# Substitutions in a nanobody against a Faecalicoccus winged helix-turn-helix protein

A leucine at the end of a helix, with two acidic residues just before it, marked the site studied on this winged helix-turn-helix domain-containing protein from Faecalicoccus. The binder was a 121-residue nanobody. All structures and binding outcomes were predicted, and none was measured.

Target sequence: MTQATKLLEYLKEHGAITEKQALSYLKIKRLSARIHDLRELGYEIETVYKTGENEYGKHRYVDKYRLKGEYK

Starting nanobody: QVQLVESGGGLVQAGGSLRLSCAASGFTFSLAAMYWYRQAPGKEREWVAAINLGIGSTRYADSVKGRFTISRDNAKNTVYLQMNSLKPEDTAVYYCNVLIAANDEGLARYWGQGTQVTVSA

In silico complex, binder last:
Amino acid sequence: MTQATKLLEYLKEHGAITEKQALSYLKIKRLSARIHDLRELGYEIETVYKTGENEYGKHRYVDKYRLKGEYK
Amino acid sequence: QVQLVESGGGLVQAGGSLRLSCAASGFTFSLAAMYWYRQAPGKEREWVAAINLGIGSTRYADSVKGRFTISRDNAKNTVYLQMNSLKPEDTAVYYCNVLIAANDEGLARYWGQGTQVTVSA
């Protein structure tokens, strides 16, 4: 099973995925690249951000990727 | 072993219709997207339409919206481009193209050989 297949199946079943989940459960090291691949195939996947703060100020970080509900 | 064979091109009068076919083999449709591109003489190849083969969603270039329809027939492993209200500026070689998730990482892209569409005034 390819990483794209595993990722799509996970997203259909769970709705969303974080980088930690992708690495731990699916062994996907480069989640953003695999999300790009699914987007190129025409799947609607949104990036959900969260705000954090470090020594350089406030920044947005990727929280998770969510498959739009029509596929669930 | 991915193979794409376009057919259905030809000569047609302005205002006419033509249906292109792209027969595909050697990959699984559920993790693939197919595209139509075209290239007129002296111009760059341009995107025309796309379809996600798993869910059937479609997208079109602005220049063909309302006139062209991309569709699929999974039983025949074939994608179609129905071209209506053809204009001389639609004259081009039309190529089908597939993106597939065949490797553990990344997509692979494959092109057909093209089929000529000529629209006379």
């Amino acid at each position: 099973m390819t990483q794209a297949t595993k990722l799509l199946e996970y997203l259909k079943e769970h709705g969303a995925i974080t980088e930690k989940q992708a690495l731990s459960y699916l062994k996907i090291k480069r989640l953003s690249a695999r999300i790009h691949d699914l987007r190129e195939l025409g799947y609607e996947i949104e990036t959900v951000y969260k705000t954090g703060e470090n020594e350089y100020g406030k920044h947005r970080y990727v929280d998770k990727y969510r498959l739009k509900g029509e596929y669930k | 072993q991915v193979q794409l064979v376009e057919s259905g091109g030809g000569l047609v009068q302005a205002g006419g219709s033509l249906r292109l076919s792209c027969a595909a083999s050697g990959f699984t449709f559920s993790l693939a997207a197919m595209y139509w591109y075209r290239q007129a003489p002296g111009k760059e190849r341009e995107w025309v339409a796309a379809i996600n083969l798993g869910i059937g969603s479609t997208r079109y270039a602005d220049s063909v919206k309302g006139r062209f329809t991309i569709s699929r027939d999974n039983a025949k492993n074939t994608v179609y481009l129905q071209m209506n209200s053809l204009k001389p500026e639609d004259t081009a070689v039309y190529y089908c193209n597939v993106l597939i998730a065949a490797n553990d990482e990344g997509l692979a892209r494959y092109w057909g050989q093209g089929t000529q569409v000529t629209v006379s005034a």

Residues were numbered sequentially along each chain, not by an antibody scheme. In the starting model, that leucine, target Leu41, was surrounded by binder Ala33 (CDR1), Asn52 (CDR2), and Leu99 and Leu107 (CDR3). CDR3 also reached the start of the target's first helix, at Gln3. Each candidate was made from the running best, initially this design.

## Ala101Tyr

Under Ala101Tyr, the predicted interface became neither stronger nor weaker. Ala101, in CDR3, had only grazed target Thr2 and Ala4. Tyrosine packed against both and against Asp37, and hydrogen-bonded to Arg34. However, binder Asp104 lost hydrogen bonds to target Gln3, which may have offset these gains. Alanine was retained.

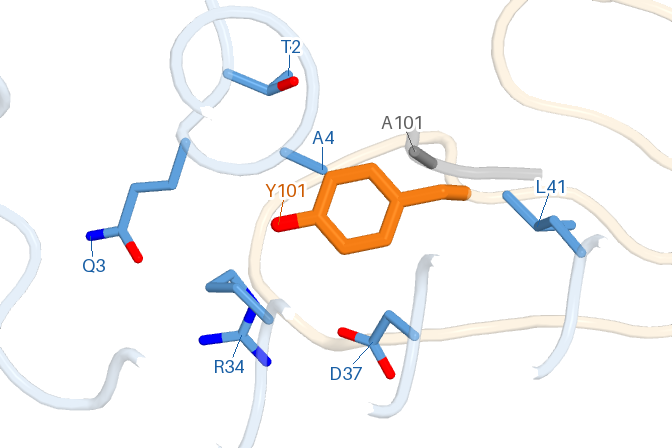
Ala101Tyr, with the old side chain in gray, the new in orange, and target residues including Thr2, Ala4, Arg34 and Asp37 in blue. These views use one predicted model apiece and draw its polar contacts as dashes; the text goes by what most predictions agree on, which may be fewer bonds.

## Asn52Ser

What Asn52Ser did to predicted binding was weaken it greatly. Asn52 had hydrogen-bonded to the backbone of target Leu41 and packed against Leu41 and Tyr43. The candidate could not be placed reliably on the target, but serine was plausibly too short to make that bond.

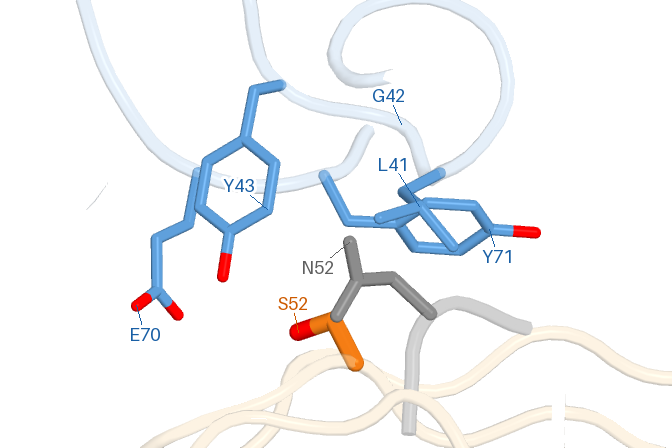
Asn52Ser beside target Leu41, Gly42 and Tyr43.

## Leu99Tyr

With the running best as the baseline, Leu99Tyr lowered predicted affinity. Leu99 had rested against target Glu40 and Leu41. No dependable arrangement emerged for tyrosine, whose long, rigid ring may not have fitted there.

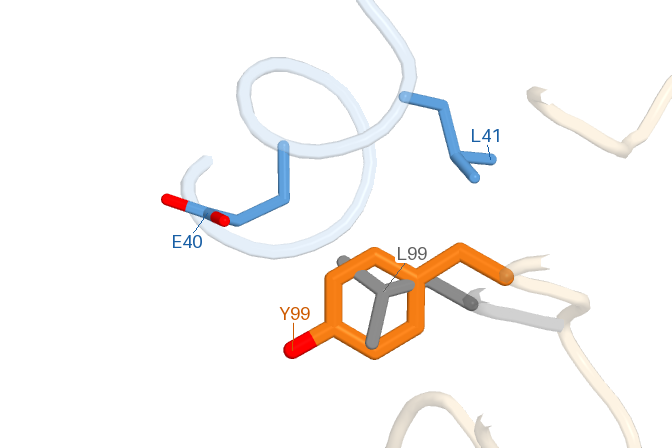
Leu99Tyr with target Glu40 and Leu41.

## Ile55Thr

Under Ile55Thr, the modelled interface stayed about as strong. Ile55, in CDR2, had contacted target Tyr43 and Tyr71, whereas the smaller threonine reached only Tyr43. The Tyr71 contact therefore seemed to contribute little. Isoleucine stayed in the running best.

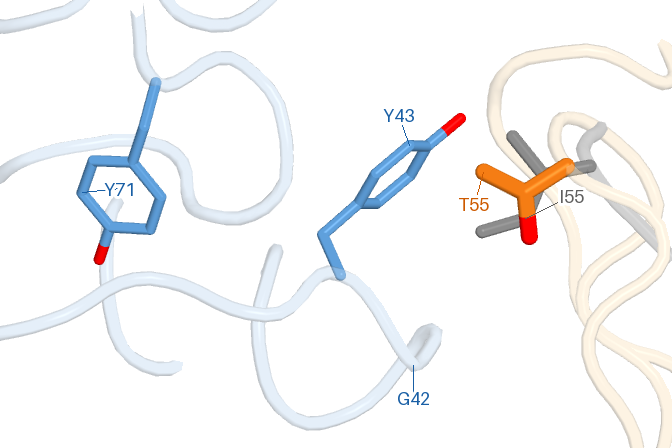
Ile55Thr near target Gly42, Tyr43 and Tyr71.

## Leu107Arg

The effect of Leu107Arg was to weaken predicted binding sharply. Leu107 had lain against target Asp37 and Leu41, and the candidate's position on the target was uncertain. Although nearby acidic residues might have welcomed arginine, a close nonpolar fit apparently mattered more.

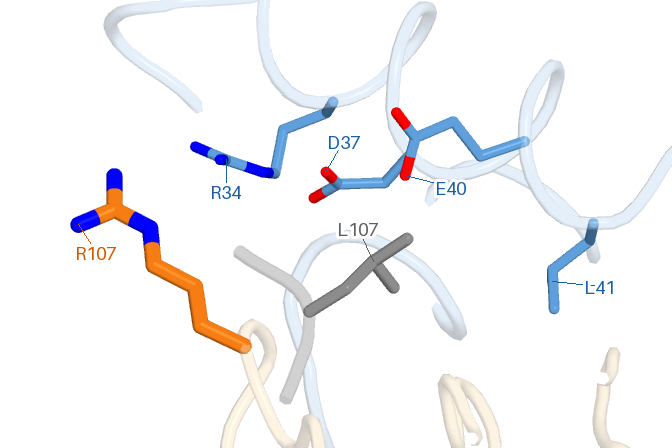
Leu107Arg with target Arg34, Asp37, Glu40 and Leu41.

## Ala101Asp

Relative to the running best, Ala101Asp raised predicted affinity. Where alanine had made only glancing contact, aspartate hydrogen-bonded to target Thr2 and Thr5 and packed against Thr2. A carboxylate suits threonine hydroxyls and the partial positive charge at the start of a helix, which may explain why it helped where tyrosine had not. Elsewhere, binder Leu31 exchanged contact with target Thr5 for Leu41, and binder Asp104 lost a backbone bond to Gln3. The substitution was carried forward.

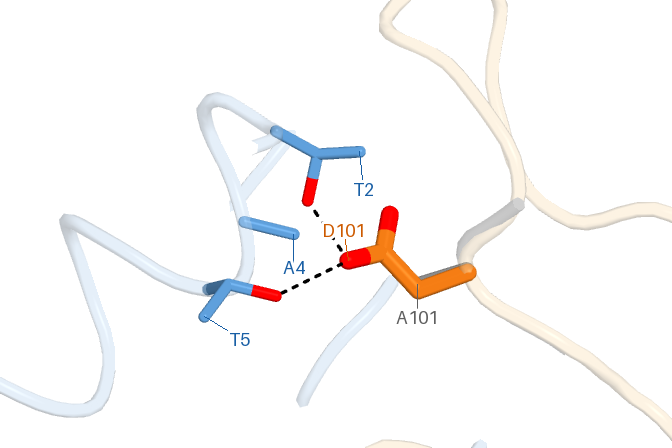
Ala101Asp beside target Thr2, Ala4 and Thr5.

## Gly106Ser

Under Gly106Ser, the computed strength of the interface was essentially unchanged. Both residues at this CDR3 position merely brushed target Arg34 and Asp37. Neighbouring binder residues gained hydrogen bonds, while Leu107 lost its contact with target Glu40. Glycine was kept.

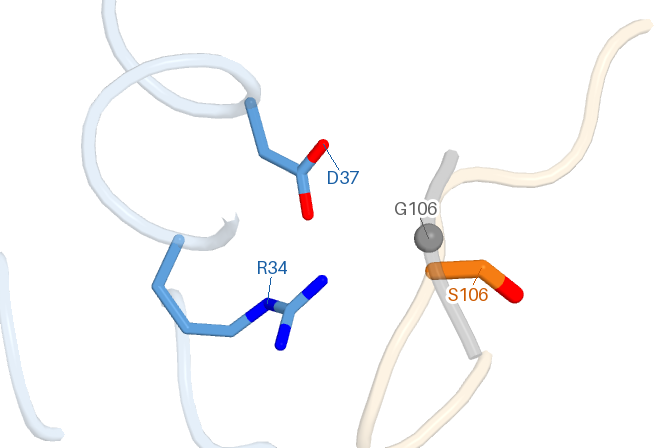
Gly106Ser near target Arg34 and Asp37.

## Asp104Tyr

What Asp104Tyr did to modelled binding was weaken it. The Asp104 side chain, in CDR3, had hydrogen-bonded to the backbone of target Gln3. Tyrosine still packed against Gln3 but bonded only through its own backbone. This suggested that the start of the helix favored a carboxylate here too.

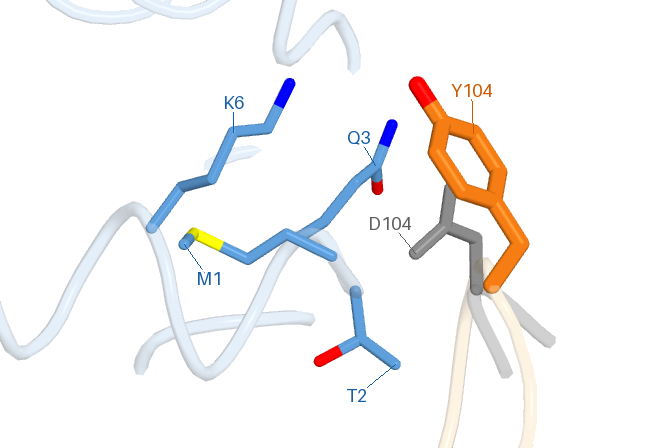
Asp104Tyr with target Met1, Thr2, Gln3 and Lys6.

## Leu31Ile + Leu107Phe

Against the running best, Leu31Ile + Leu107Phe lowered predicted affinity substantially. Leu31, in CDR1, had occupied a hydrophobic patch formed by target Ala4, Leu8, Leu38, Leu41 and Tyr43, while Leu107 had covered Asp37, Glu40 and Leu41. Both replacements were nonpolar, so shape was the likelier problem. No reliable complex was obtained, and the loss could not be assigned to either substitution.

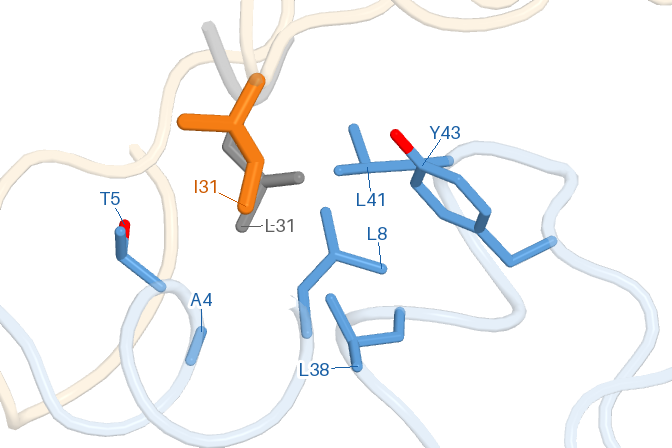
Leu31Ile among target Ala4, Leu8, Leu38, Leu41 and Tyr43.

## Leu99Trp

Under Leu99Trp, the predicted interface became much weaker. Leucine's packing against target Glu40 and Leu41 gave way to an ill-defined complex. Together with the tyrosine result, this implied too little room for a large aromatic ring.

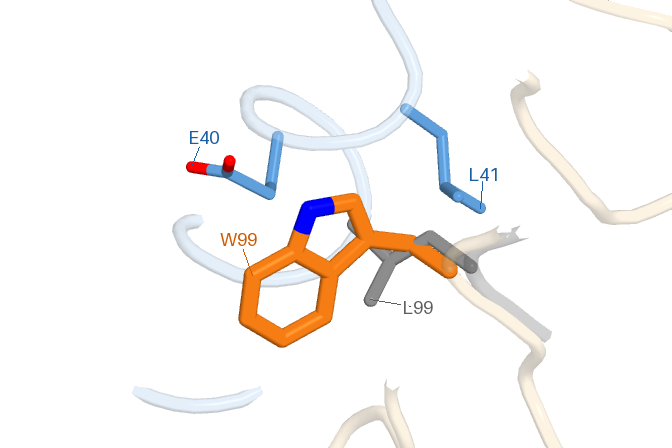
Leu99Trp beside target Glu40 and Leu41.

## Asn52Asp

The predicted effect of Asn52Asp was to weaken binding severely. Asn52 had bonded to the backbone of target Leu41 and touched Tyr43; contacts for aspartate could not be established. Aspartate is similar in size but cannot donate a hydrogen bond to a backbone carbonyl. Read alongside serine, it pointed to a need for a donor of suitable reach.

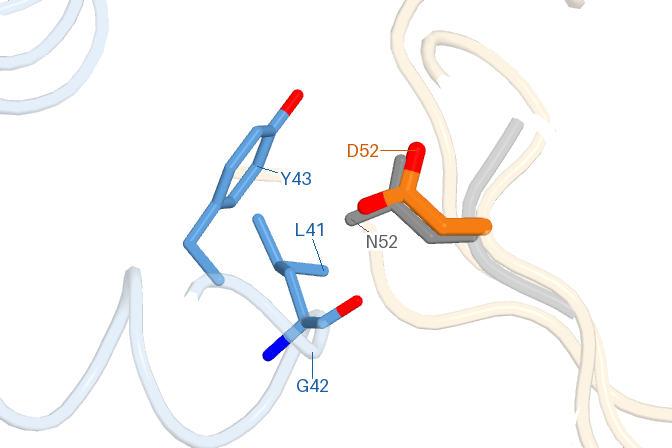
Asn52Asp, overlaid on the earlier design's pose, with target Leu41, Gly42 and Tyr43.

## Ala33Ile

With the running best as the baseline, Ala33Ile raised computed affinity. Both residues packed against target Leu41, and the larger isoleucine probably buried it more fully. The surrounding contacts also shifted: binder Ile55 gained target Gly42 and Glu70, and the backbone of binder Asp104 bonded to Arg34. Hydrogen bonds from binder Tyr35 to target Glu40 and from binder Asp101 to target Thr5 were lost, so the benefit may have reflected a wider resettling. This candidate became the running best.

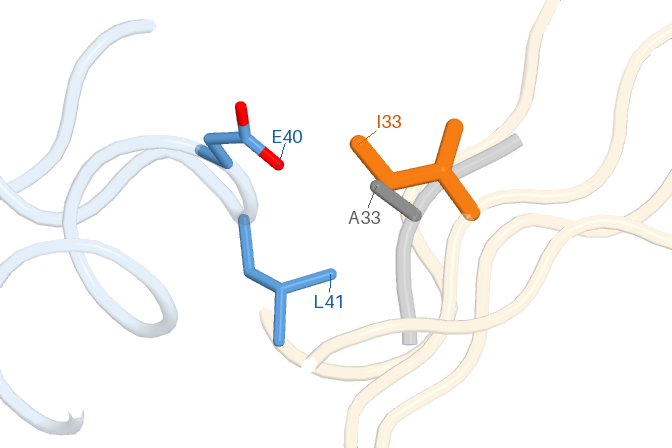
Ala33Ile with target Glu40 and Leu41.

## Leu107Ile

Under Leu107Ile, the modelled interface became far weaker. Leucine had spanned target Asp37, Glu40 and Leu41, but its isomer gave no trustworthy placement. Isoleucine branches closer to the backbone, so the position appeared to need leucine's shape as well as its hydrophobicity.

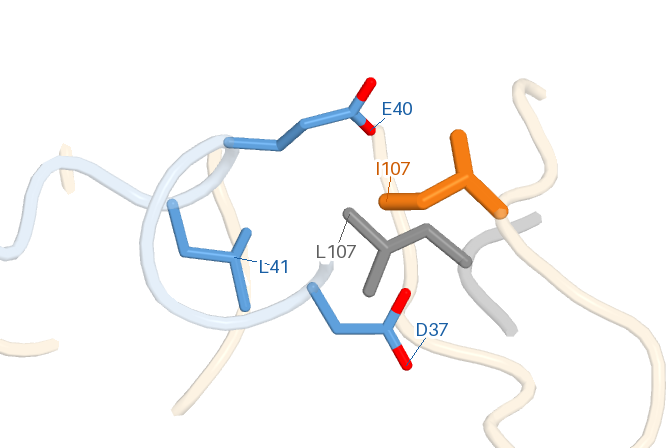
Leu107Ile, superimposed on the earlier design's pose, near target Asp37, Glu40 and Leu41.

## Asp104Pro

What Asp104Pro did to predicted binding was weaken it greatly. Aspartate had packed against target Gln3, bonded to its backbone, and used its own backbone to bond to Arg34. Proline made only a backbone-to-backbone bond with Gln3. As with tyrosine, removing the carboxylate was probably costly, and proline's ring may also have strained the loop.

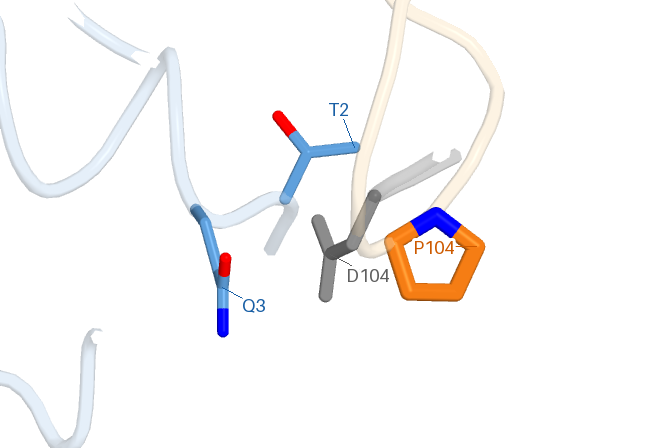
Asp104Pro beside target Thr2 and Gln3.

## Ile55Lys

Compared with the running best, Ile55Lys lowered expected affinity steeply. Ile55 had by then been packing against target Gly42, Tyr43 and Glu70, and the lysine candidate could not be positioned with confidence. Threonine had been tolerated in an earlier background, so lysine's length or charge may have been responsible.

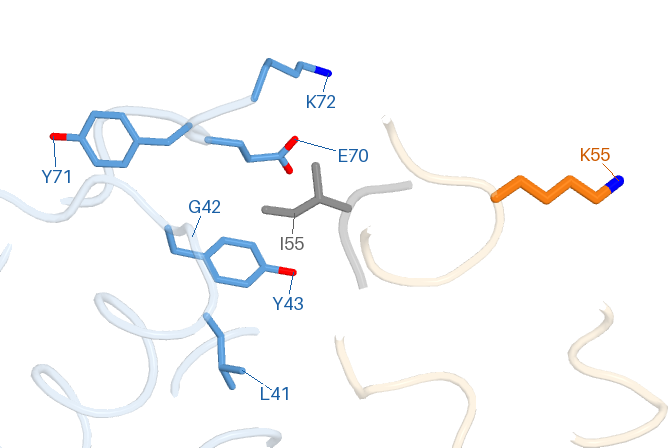
Ile55Lys, laid onto the earlier design's pose, with target Gly42, Tyr43, Glu70 and Lys72.

## Phe29Ser + Asn103Ser

Under Phe29Ser + Asn103Ser, the predicted interface became stronger. Position 29, in CDR1, had no consistent contact with the target before or after, and position 103, in CDR3, only skimmed target Thr2 in both forms. The contacts did not explain the gain, and neither substitution was tested alone. Both were carried forward.

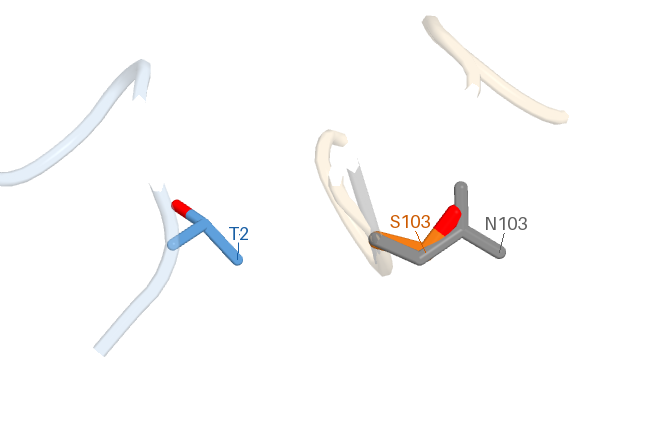
Asn103Ser near target Thr2.

## Leu107Asp

The effect of Leu107Asp was to weaken computed binding drastically. Leucine's contacts with target Asp37, Glu40 and Leu41 were replaced by no credible arrangement. Repulsion from the two acidic residues may have contributed, but the arginine and isoleucine results suggested loss of leucine's fit as the common cause.

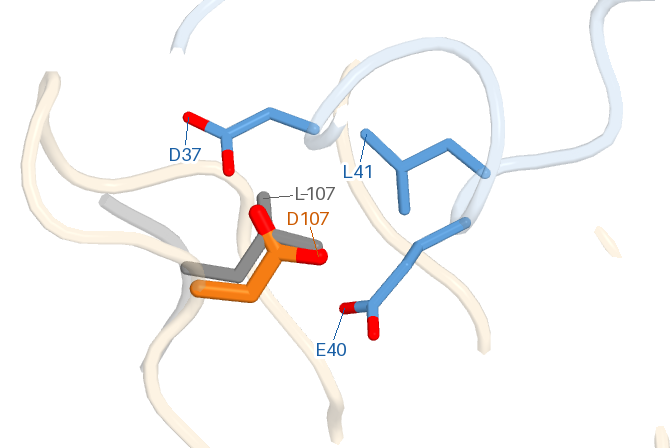
Leu107Asp, overlaid on the earlier design's pose, with target Asp37, Glu40 and Leu41.

## Phe29Ser + Ala33Ile + Ala101Asp + Asn103Ser

The best design overall carried these four substitutions. It was predicted to bind far better than the starting nanobody, and its interface was modelled with confidence.

Final nanobody: QVQLVESGGGLVQAGGSLRLSCAASGFTSSLAIMYWYRQAPGKEREWVAAINLGIGSTRYADSVKGRFTISRDNAKNTVYLQMNSLKPEDTAVYYCNVLIDASDEGLARYWGQGTQVTVSA

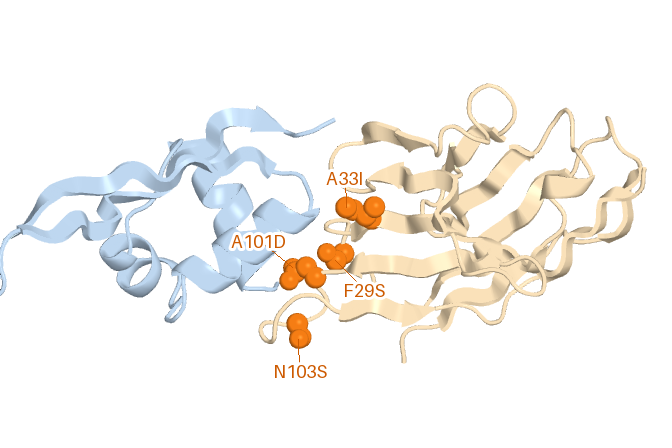
The whole final complex, with the target in pale blue, the binder in pale orange, and side chains that differ from the start as orange spheres.

The predictions favored a binder that enclosed target Leu41 with closely fitting aliphatic side chains: isoleucine at 33 and leucine at 99 and 107. They also favored asparagine at 52, hydrogen-bonded to that leucine's backbone. Alongside, binder Leu31 covered target Ala4, Thr5 and Tyr43, and a compact, uncharged residue suited position 55. Binder Ser57 and Arg59 touched target Lys72 but were never varied.

At the start of the target's first helix, the predictions favored aspartates at 101 and 104, bonded to target Thr2 and Gln3, even though Asp101 lay near the like charge of target Asp37. They disfavored large aromatics at 99, serine or aspartate at 52, lysine at 55, tyrosine or proline at 104, and either charge or altered branching at 107.